# Fitting a minibinder to a T5 Orf172 domain

How does a small protein hold on to a surface that mixes oily patches with charged ones? Nonpolar side chains need a close fit, while polar groups need partners to replace the water they give up. This site, on a Bacteriophage T5 Orf172 DNA-binding domain-containing protein from Sphingomonadales, poses both problems to a 63-residue minibinder. The structures and binding effects described here are all computed, not measured.

Target sequence: MARLTKAHLRYLKHHGIEPEEAFDASGLKRAEYRPRMKAEGKFVAYGVTPCHNGHALRNRYGNCIQCSPASIAFARRSELSGYLYLARSSGLGLIKVGFSSDDPDNRIYIANLDGYGGAWDWQICATVWADHAGAKEIAVHQSLSDFRAERAWIRNGTAIVSKELFDCDLAAAIGALSAHLTAKELQMIEYR

Starting binder: DIDDLMEDINNALFGSDDDDSSSSATRREAVSSFGESVTRYLTPRKYLITRYPDGSLAVEKLQ

Here is the predicted structure of the unmutated complex.
């Protein structure tokens, strides 16, 4: 039976992970522990087969979090609940699909201050609080990938190209968002 | 499926070290696109993932 070692506890603490947040995957294969970890909202597992470097801490998808510390932040963001939102710029005729861990109005306020995508007229059209919102955001972007519209703008002297803008009507964006929501989440969408 | 998409993204970005002794072949290519140095990954489920220098991703599903 595998246990969290002192070294594991130090590593997890360094990354802001409490021992209770780690899943005991002892005797389980990835096909078994991945869905159970999702159901428990956990993104780090121990009691796993060691990686090629001998480490035995993995994220839910089997990546060694000691060899790839960046996989911790990615998995954490994917498990976060938060707001998915749709915003529209009438000036550009484009839809922005975003995620916010707090009030989406703050995100749009900042987008309008920064001139996101070369627009200062972003308005929220829909918001919804969702479980696994980070992963759902990626899925919505993928669903709308045929409509992706790149717009460049200058931020702090640097040219930036948007990856979150879509040349589609609002109905198409709502459809893509809705496809990734549970029945309860669908009922909670706030339209503006 | 969202979990399949997220698995393919994780394997592309952070490498595959399968604790079930299976291996997935994700093809990787470094390219220049519109003056940006980007990395493209084609995953086993035919997701085309583009990673930009700022760390952002664009994902599409090839059929």
């Amino acid at each position: 039976m595998a246990r969290l070692t002192k070294a594991h506890l130090r590593y997890l603490k360094h990354h802001g992970i409490e021992p209770e947040e780690a899943f005991d995957a002892s005797g389980l294969k990835r096909a078994e522990y991945r869905p159970r970890m999702k159901a428990e909202g956990k993104f780090v597992a121990y009691g796993v087969t060691p990686c090629h470097n001998g480490h035995a801490l993995r994220n839910r998808y089997g990546n060694c979090i000691q060899c790839s510390p960046a996989s911790i932040a990615f998995a954490r963001r994917s498990e976060l609940s938060g707001y998915l939102y749709l915003a529209r710029s009438s000036g550009l005729g484009l839809i922005k699909v975003g995620f916010s861990s707090d009030d989406p109005d703050n995100r749009i306020y900042i987008a309008n201050l920064d001139g996101y995508g070369g627009a200062w007229d972003w308005q929220i059209c829909a918001t919804v609080w969702a479980d696994h919102a980070g992963a759902k955001e990626i899925a919505v972007h993928q669903s709308l990938s045929d409509f992706r519209a790149e717009r460049a703008w200058i931020r702090n002297g640097t040219a930036i190209v948007s990856k979150e803008l879509f040349d589609c009507d609002l109905a198409a964006a709502i459809g893509a968002l809705s496809a990734h929501l549970t029945a309860k989440e669908l009922q909670m969408i706030e339209y503006r | 499926d969202i979990d399949d998409l997220m698995e393919d993204i994780n394997n592309a970005l952070f490498g595959s070290d399968d604790d079930d002794s299976s291996s997935s072949a994700t093809r990787r290519e470094a390219v220049s696109s519109f003056g940006e140095s980007v990395t493209r990954y084609l995953t086993p489920r035919k997701y085309l993932i583009t990673r930009y220098p700022d760390g952002s991703l664009a994902v599409e599903k090839l059929q």

The binder meets the target with a helix, the loop after it and several strands. Each candidate is made from the current lead, initially this starting design, and compared with it. Mutated residues always belong to the binder, and the partners they touch belong to the target.

## Leu5 to Ala

Leu5, in the binder's helix, rests against the target's Ile138 and Ala139. On this prediction, shortening it to Ala would make binding weaker, so the lead stands. Ala5 finds no lasting partner, probably because a methyl group cannot reach this nonpolar patch.

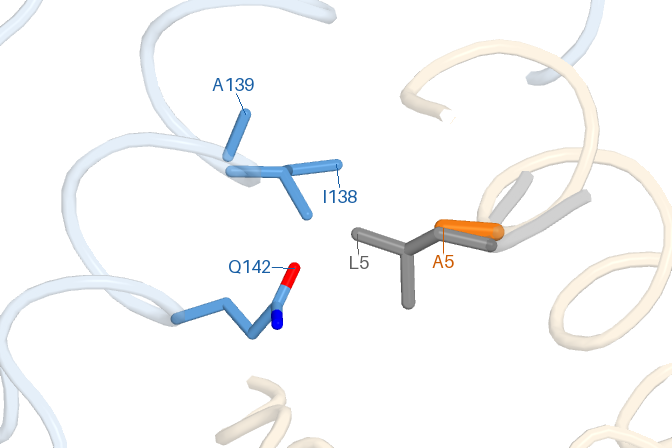
Leu5 to Ala near Ile138, Ala139 and Gln142, with the old side chain in gray, the new one in orange and target residues in blue. The close-ups each come from a single predicted structure, whose polar contacts are dashed; some don't hold up in repeat predictions, and the text doesn't count them.

## Glu36 to Ser

Glu36, on the second strand, only grazes Val161 and Lys163. The Ser variant is thought to leave the binder better able to bind, and it becomes the current lead. Ser36 makes no stable contact, though the binder's Glu7 now leans on the target's Arg34. The contacts offer no clear explanation.

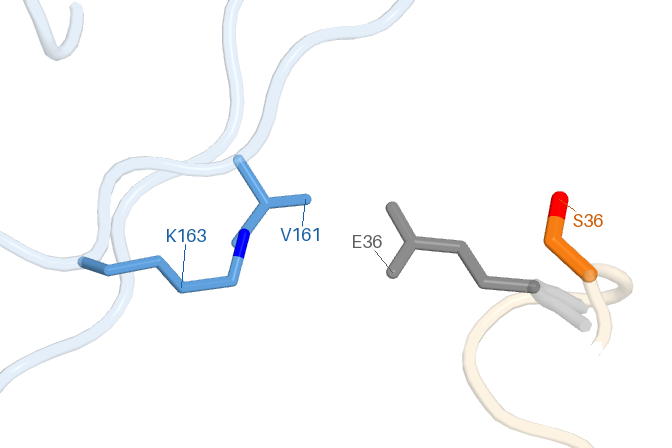
Glu36 to Ser, with the target's Val161 and Lys163.

## Phe14 to Tyr and Glu60 to Lys

Phe14, at the helix's end, lies against Asn63, Ser68, Ala70, Ser71 and Phe74. Glu60, on the fourth strand, brushes Gln142 and Ser145. In terms of predicted binding, the pair makes the binder superior to the current lead, and both mutations carry forward.

Tyr14 keeps these neighbors except Asn63, while Lys60 meets Ser145 and forms a salt bridge with Asp146. Reversing a charge near that acid plausibly helps, but neither mutation is tested alone.

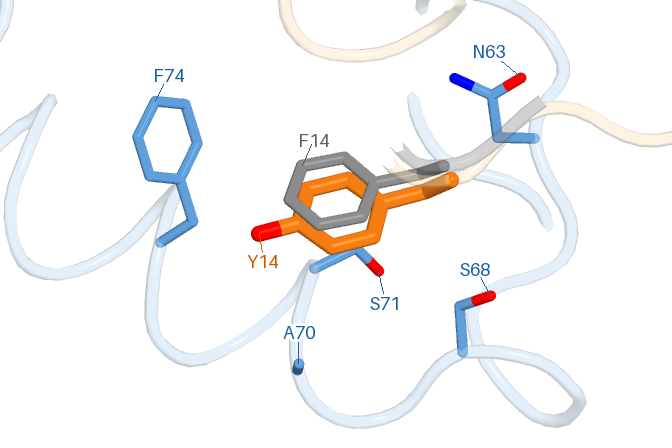
Phe14 to Tyr among the target's Asn63, Ser68, Ala70, Ser71 and Phe74.

## Arg28 to Glu and Ser36 to Glu

Neither Arg28, on the first strand, nor Ser36 has a regular partner. Changing both to Glu is predicted to make binding stronger, and this candidate takes the lead.

Glu28 stays clear of the target, while the restored Glu36 touches Val161 and pairs with Lys163. Since removing Glu36 was favored earlier, its value may depend on context, or the gain may come from Glu28.

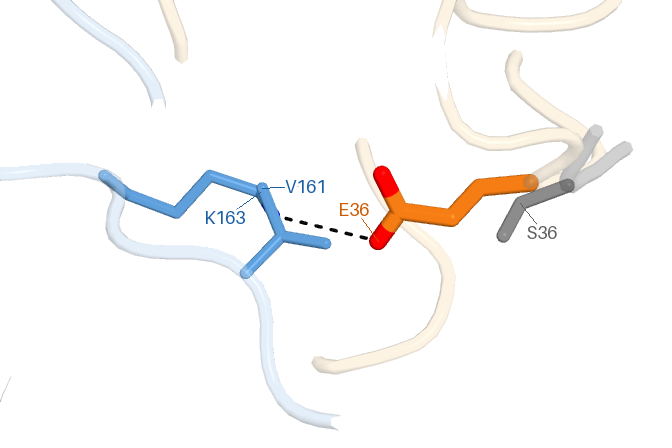
Ser36 to Glu beside the target's Val161 and Lys163.

## Tyr14 to Asn and Phe34 to Arg

Tyr14 covers Ser68, Ala70, Ser71 and Phe74, and the loop residue Phe34 lies over Glu150, Ala152 and Val161. This variant is expected to be far less able to bind, and is dropped.

Asn14 hydrogen-bonds to Ser68 but loses Ala70 and Phe74. The binder's Arg34 pairs with Glu150 but leaves Ala152. The new polar bonds apparently cannot make up for the lost rings.

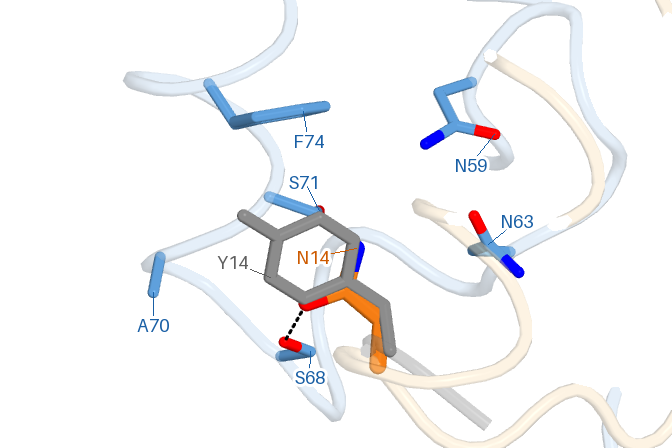
Tyr14 to Asn, with the target's Asn63, Ser68, Ala70, Ser71 and Phe74.

## Asp1 to Asn and Leu5 to Asp

Asp1, at the binder's tip, skims Lys38, and Leu5 touches Ala139. As modelled, these mutations make the binder far inferior to the current lead, which stays. No reliable bound arrangement emerges. A charge against a nonpolar patch is a likely culprit, though Asn1 may contribute.

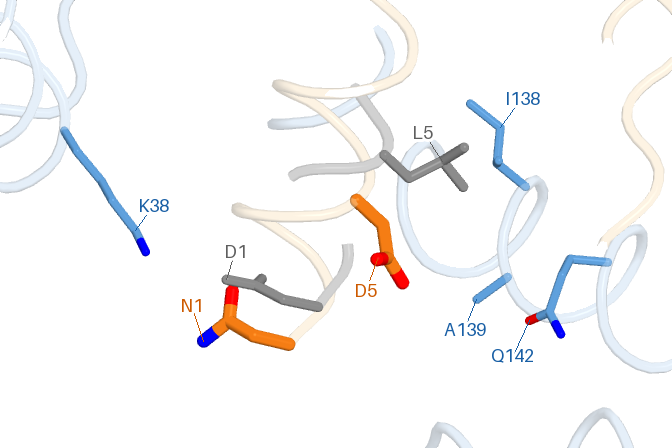
Leu5 to Asp and Asp1 to Asn, with the target's Lys38, Ile138, Ala139 and Gln142.

## Tyr14 to Glu and Lys60 to Arg

Tyr14 sits against Ala70 and Phe74, while Lys60 pairs with Asp146. On this prediction, the two mutations would make binding much weaker, and neither is kept. The binder cannot be placed with confidence. Arg preserves the positive charge, so suspicion falls more on trading a ring for a carboxylate.

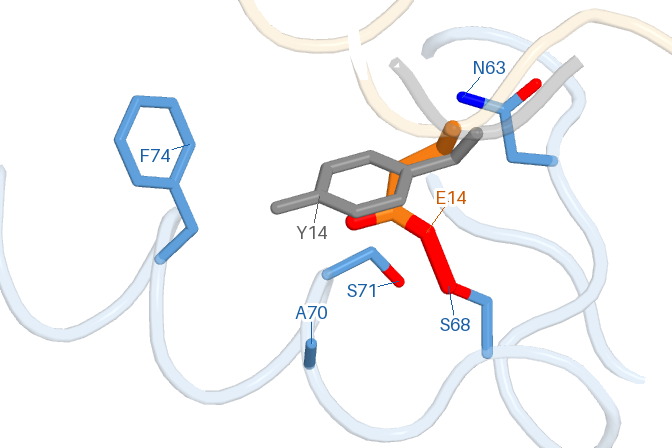
Tyr14 to Glu near the target's Ser68, Ala70, Ser71 and Phe74.

## Asn10 to Gln and Asp18 to Lys

Asn10, in the helix, touches the target's Tyr61 and Phe74, while Asp18, in the following loop, has no fixed partner. This variant is thought to be about as able to bind as the current lead, which remains in place.

Gln10 reaches Phe43 and hydrogen-bonds to Ser71, but Lys18 brings a positive charge close to Arg30. The effects may cancel, or both may be small.

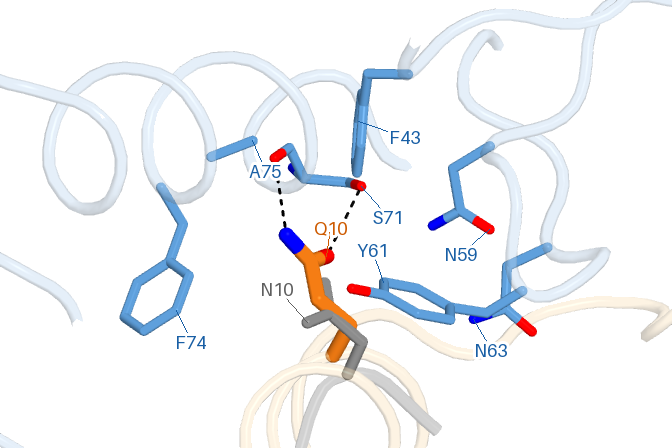
Asn10 to Gln, with the target's Phe43, Tyr61, Ser71 and Phe74.

## Tyr14 to Thr

Tyr14 spreads its ring from Ser68 across to Phe74. For binding, Thr is predicted to be far inferior, and the lead keeps Tyr. Thr14 hydrogen-bonds to Asn63 but no longer reaches Ala70 or Phe74. With no second mutation involved, this is good evidence that the ring's broad surface matters.

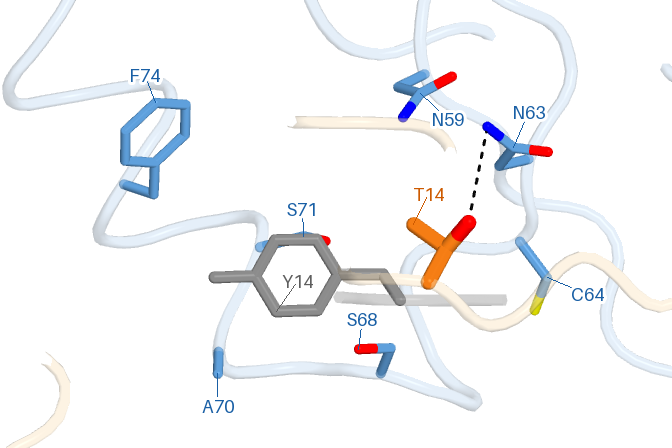
Tyr14 to Thr among the target's Asn63, Ser68, Ala70, Ser71 and Phe74.

## Asn10 to Phe and Glu36 to Arg

Asn10 nestles against the target's Tyr61 and Phe74, and Glu36 pairs with Lys163. Together, the mutations are computed to make binding much weaker, so both are discarded. The complex has no dependable geometry. Phe10 may crowd its neighbors and Arg36 may repel Lys163, but these causes cannot be separated.

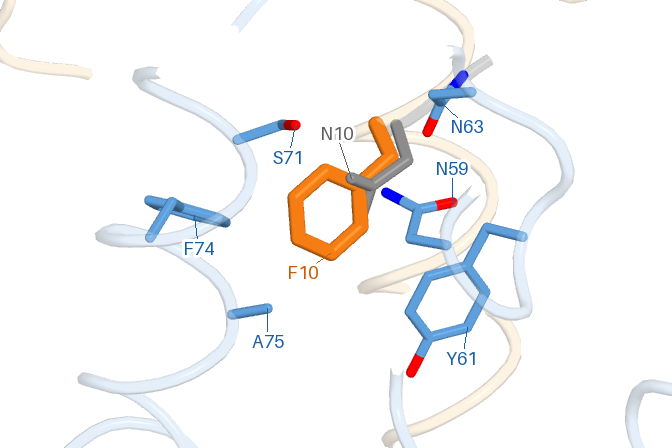
Asn10 to Phe, with the target's Asn59, Tyr61, Ser71 and Phe74.

## Leu5 to Val

Leu5 contacts Ala139 in the current lead. The Val variant is expected to be far less able to bind, so Leu stays. Val5 makes only glancing contact with Ile138. Like Ala, it probably lacks the reach, and its branching near the backbone also suits a helix poorly.

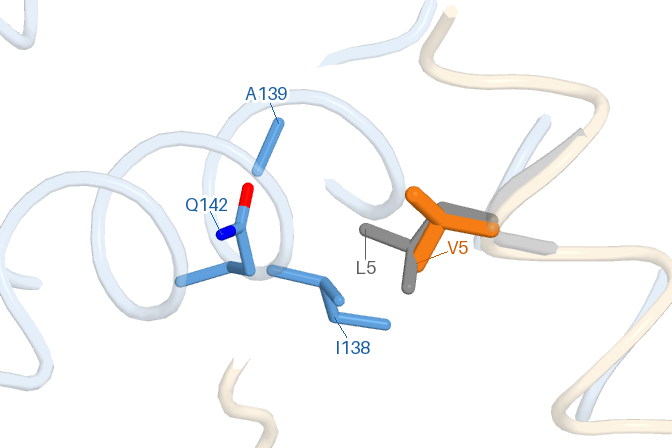
Leu5 to Val beside the target's Ile138, Ala139 and Gln142.

## Gly15 to Ala

Gly15, just past the helix, lightly touches Asn63. In predicted binding, Ala makes the binder far inferior to the current lead, and is not adopted.

Ala15 touches Asn63 just as lightly, yet the binder's Ile2, at the helix's other end, loses Ala135, Ala139 and His180. Glycine may allow a backbone turn that seats the whole helix.

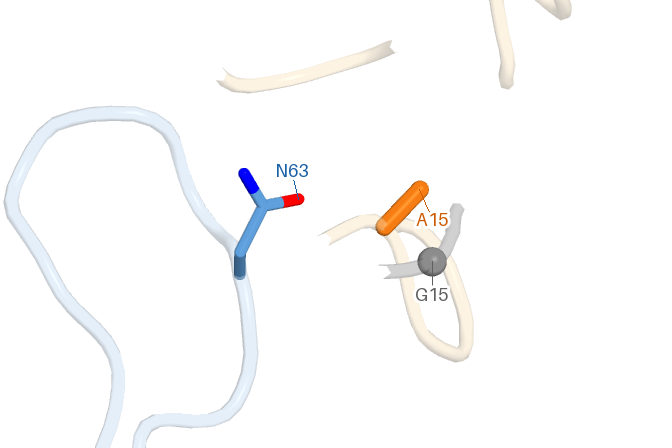
Gly15 to Ala next to the target's Asn63.

## Ser22 to Gln and Lys61 to Thr

Ser22, in the loop, hydrogen-bonds to Arg30, and Lys61, on the fourth strand, grazes Gln142. On this prediction, the pair would make binding weaker, leaving the lead unchanged. Thr61 gains a hydrogen bond to Gln142, while Gln22 lets go of Arg30. The exchange may be a poor one, though neither effect is isolated.

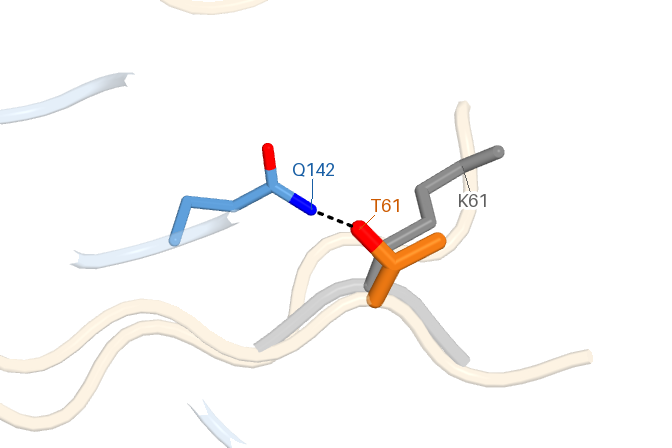
Lys61 to Thr beside the target's Gln142.

## Asp3 to Trp and Leu57 to Val

Asp3, early in the helix, forms salt bridges with the target's Arg34 and Arg60 and a hydrogen bond with its Tyr61. Leu57, on the fourth strand, touches Phe74. This variant is thought to be less able to bind, and is set aside.

Trp3 lies against His132 and Ala135 instead, and Val57 loses its contact. Giving up either the charge pairing or the nonpolar cover could explain the decline.

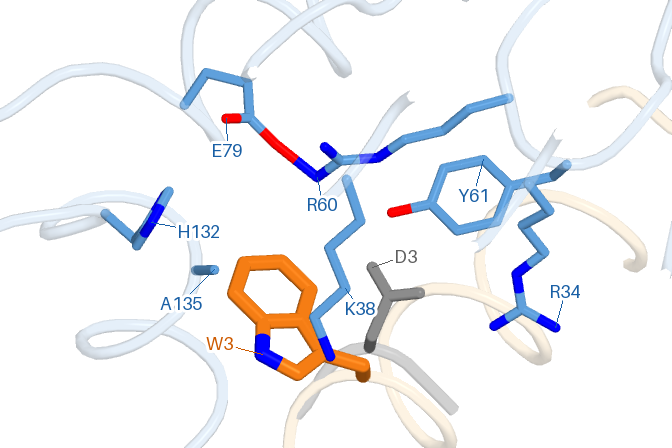
Asp3 to Trp, with the target's Arg34, Arg60, Tyr61, His132 and Ala135.

## Asp3 to Gln and Tyr14 to Gln

Asp3 engages the target's arginines, while Tyr14 covers Ala70 and Phe74. Gln at both positions is predicted to be far inferior for binding, so the current lead holds. No trustworthy bound structure results. Removing a charge and a ring plausibly loosens both ends of the helix.

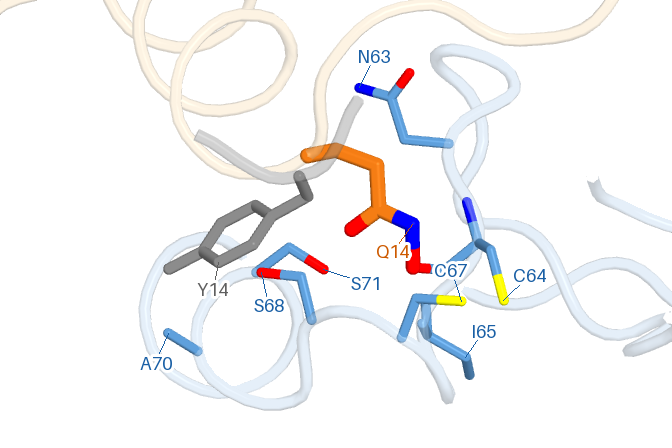
Tyr14 to Gln near the target's Asn63, Ser68, Ala70 and Ser71.

## Asn11 to Tyr and Tyr52 to Trp

Asn11, in the helix, hydrogen-bonds to Asn63. Tyr52, on the third strand, hydrogen-bonds to Arg148 and Glu150 and leans on Lys163. These mutations are computed to make binding weaker, and are not retained.

Tyr11 bonds to Arg30 instead. Trp52 keeps Lys163 but, lacking a hydroxyl, loses its polar partners. Either change could be responsible.

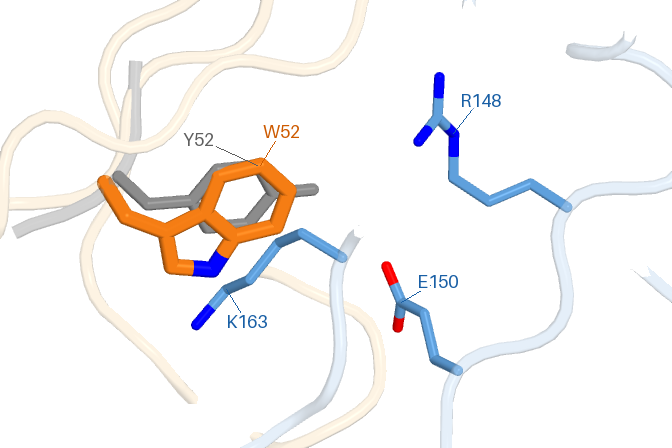
Tyr52 to Trp, with the target's Arg148, Glu150 and Lys163.

## Asp20 to Glu and Glu36 to Tyr

Asp20, in the loop, hydrogen-bonds to the backbone of Arg30, while Glu36 meets Val161 and Lys163. This variant is expected to be less able to bind, and the lead stands.

Glu20 keeps its bond and adds Lys29, whereas Tyr36 retains only Val161. The binder's Asp3 also loses its arginine partners. Lost salt bridges may explain the result, although Ser36 did well without one earlier.

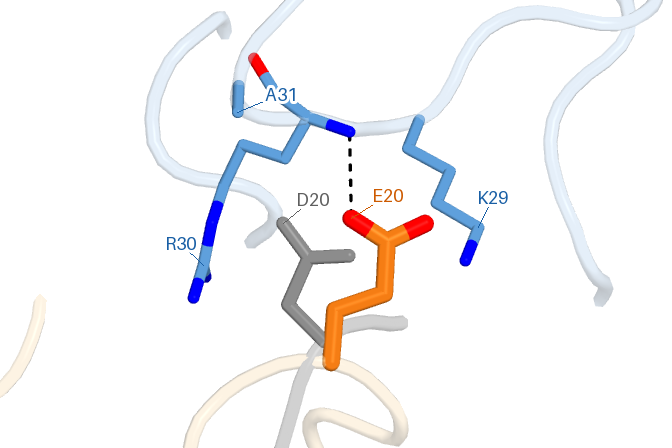
Asp20 to Glu beside the target's Lys29, Arg30 and Ala31.

## What this target wants from a binder

The best design overall comes from the fourth candidate. It differs from the start by Phe14 to Tyr, Arg28 to Glu and Glu60 to Lys, with position 36 back at Glu. Its interface is modelled with confidence, and its predicted binding is far better than the starting design's.

Final binder: DIDDLMEDINNALYGSDDDDSSSSATREEAVSSFGESVTRYLTPRKYLITRYPDGSLAVKKLQ

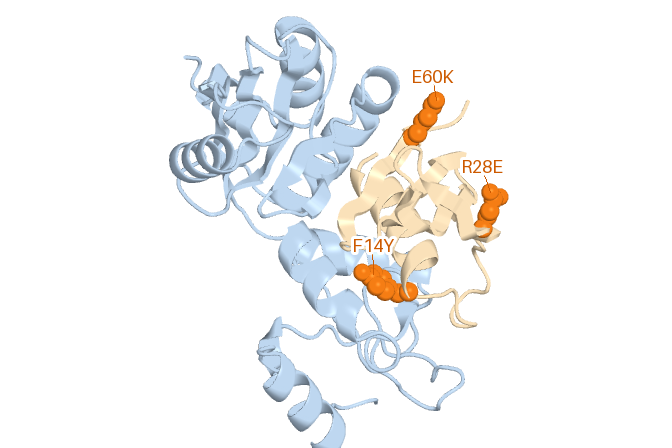
The whole final complex, with the target in pale blue, the binder in pale orange and side chains that differ from the start as orange spheres.

The predictions most clearly favor an aromatic ring at binder position 14 against the target's Ala70 and Phe74, leucine at 5 beside the target's Ala139, and glycine at 15. The binder's Ile2, Met6, Ile9, Phe34 and Leu57 supply further nonpolar contact, though none is tested alone.

Evidence for the polar positions is softer, coming mostly from paired mutations. The favored pattern is an acid at 3 facing the target's Arg34 and Arg60, lysine at 60 facing its Asp146, and tyrosine at 52 bonding to its Arg148 and Glu150. Position 10 appears to accept either amide, and Glu36 can pair with the target's Lys163 but does not seem essential.

Above all, the predictions argue against shortening Leu5, adding a side chain at Gly15, or trading the ring at 14 for a smaller polar group, even one that gains a hydrogen bond.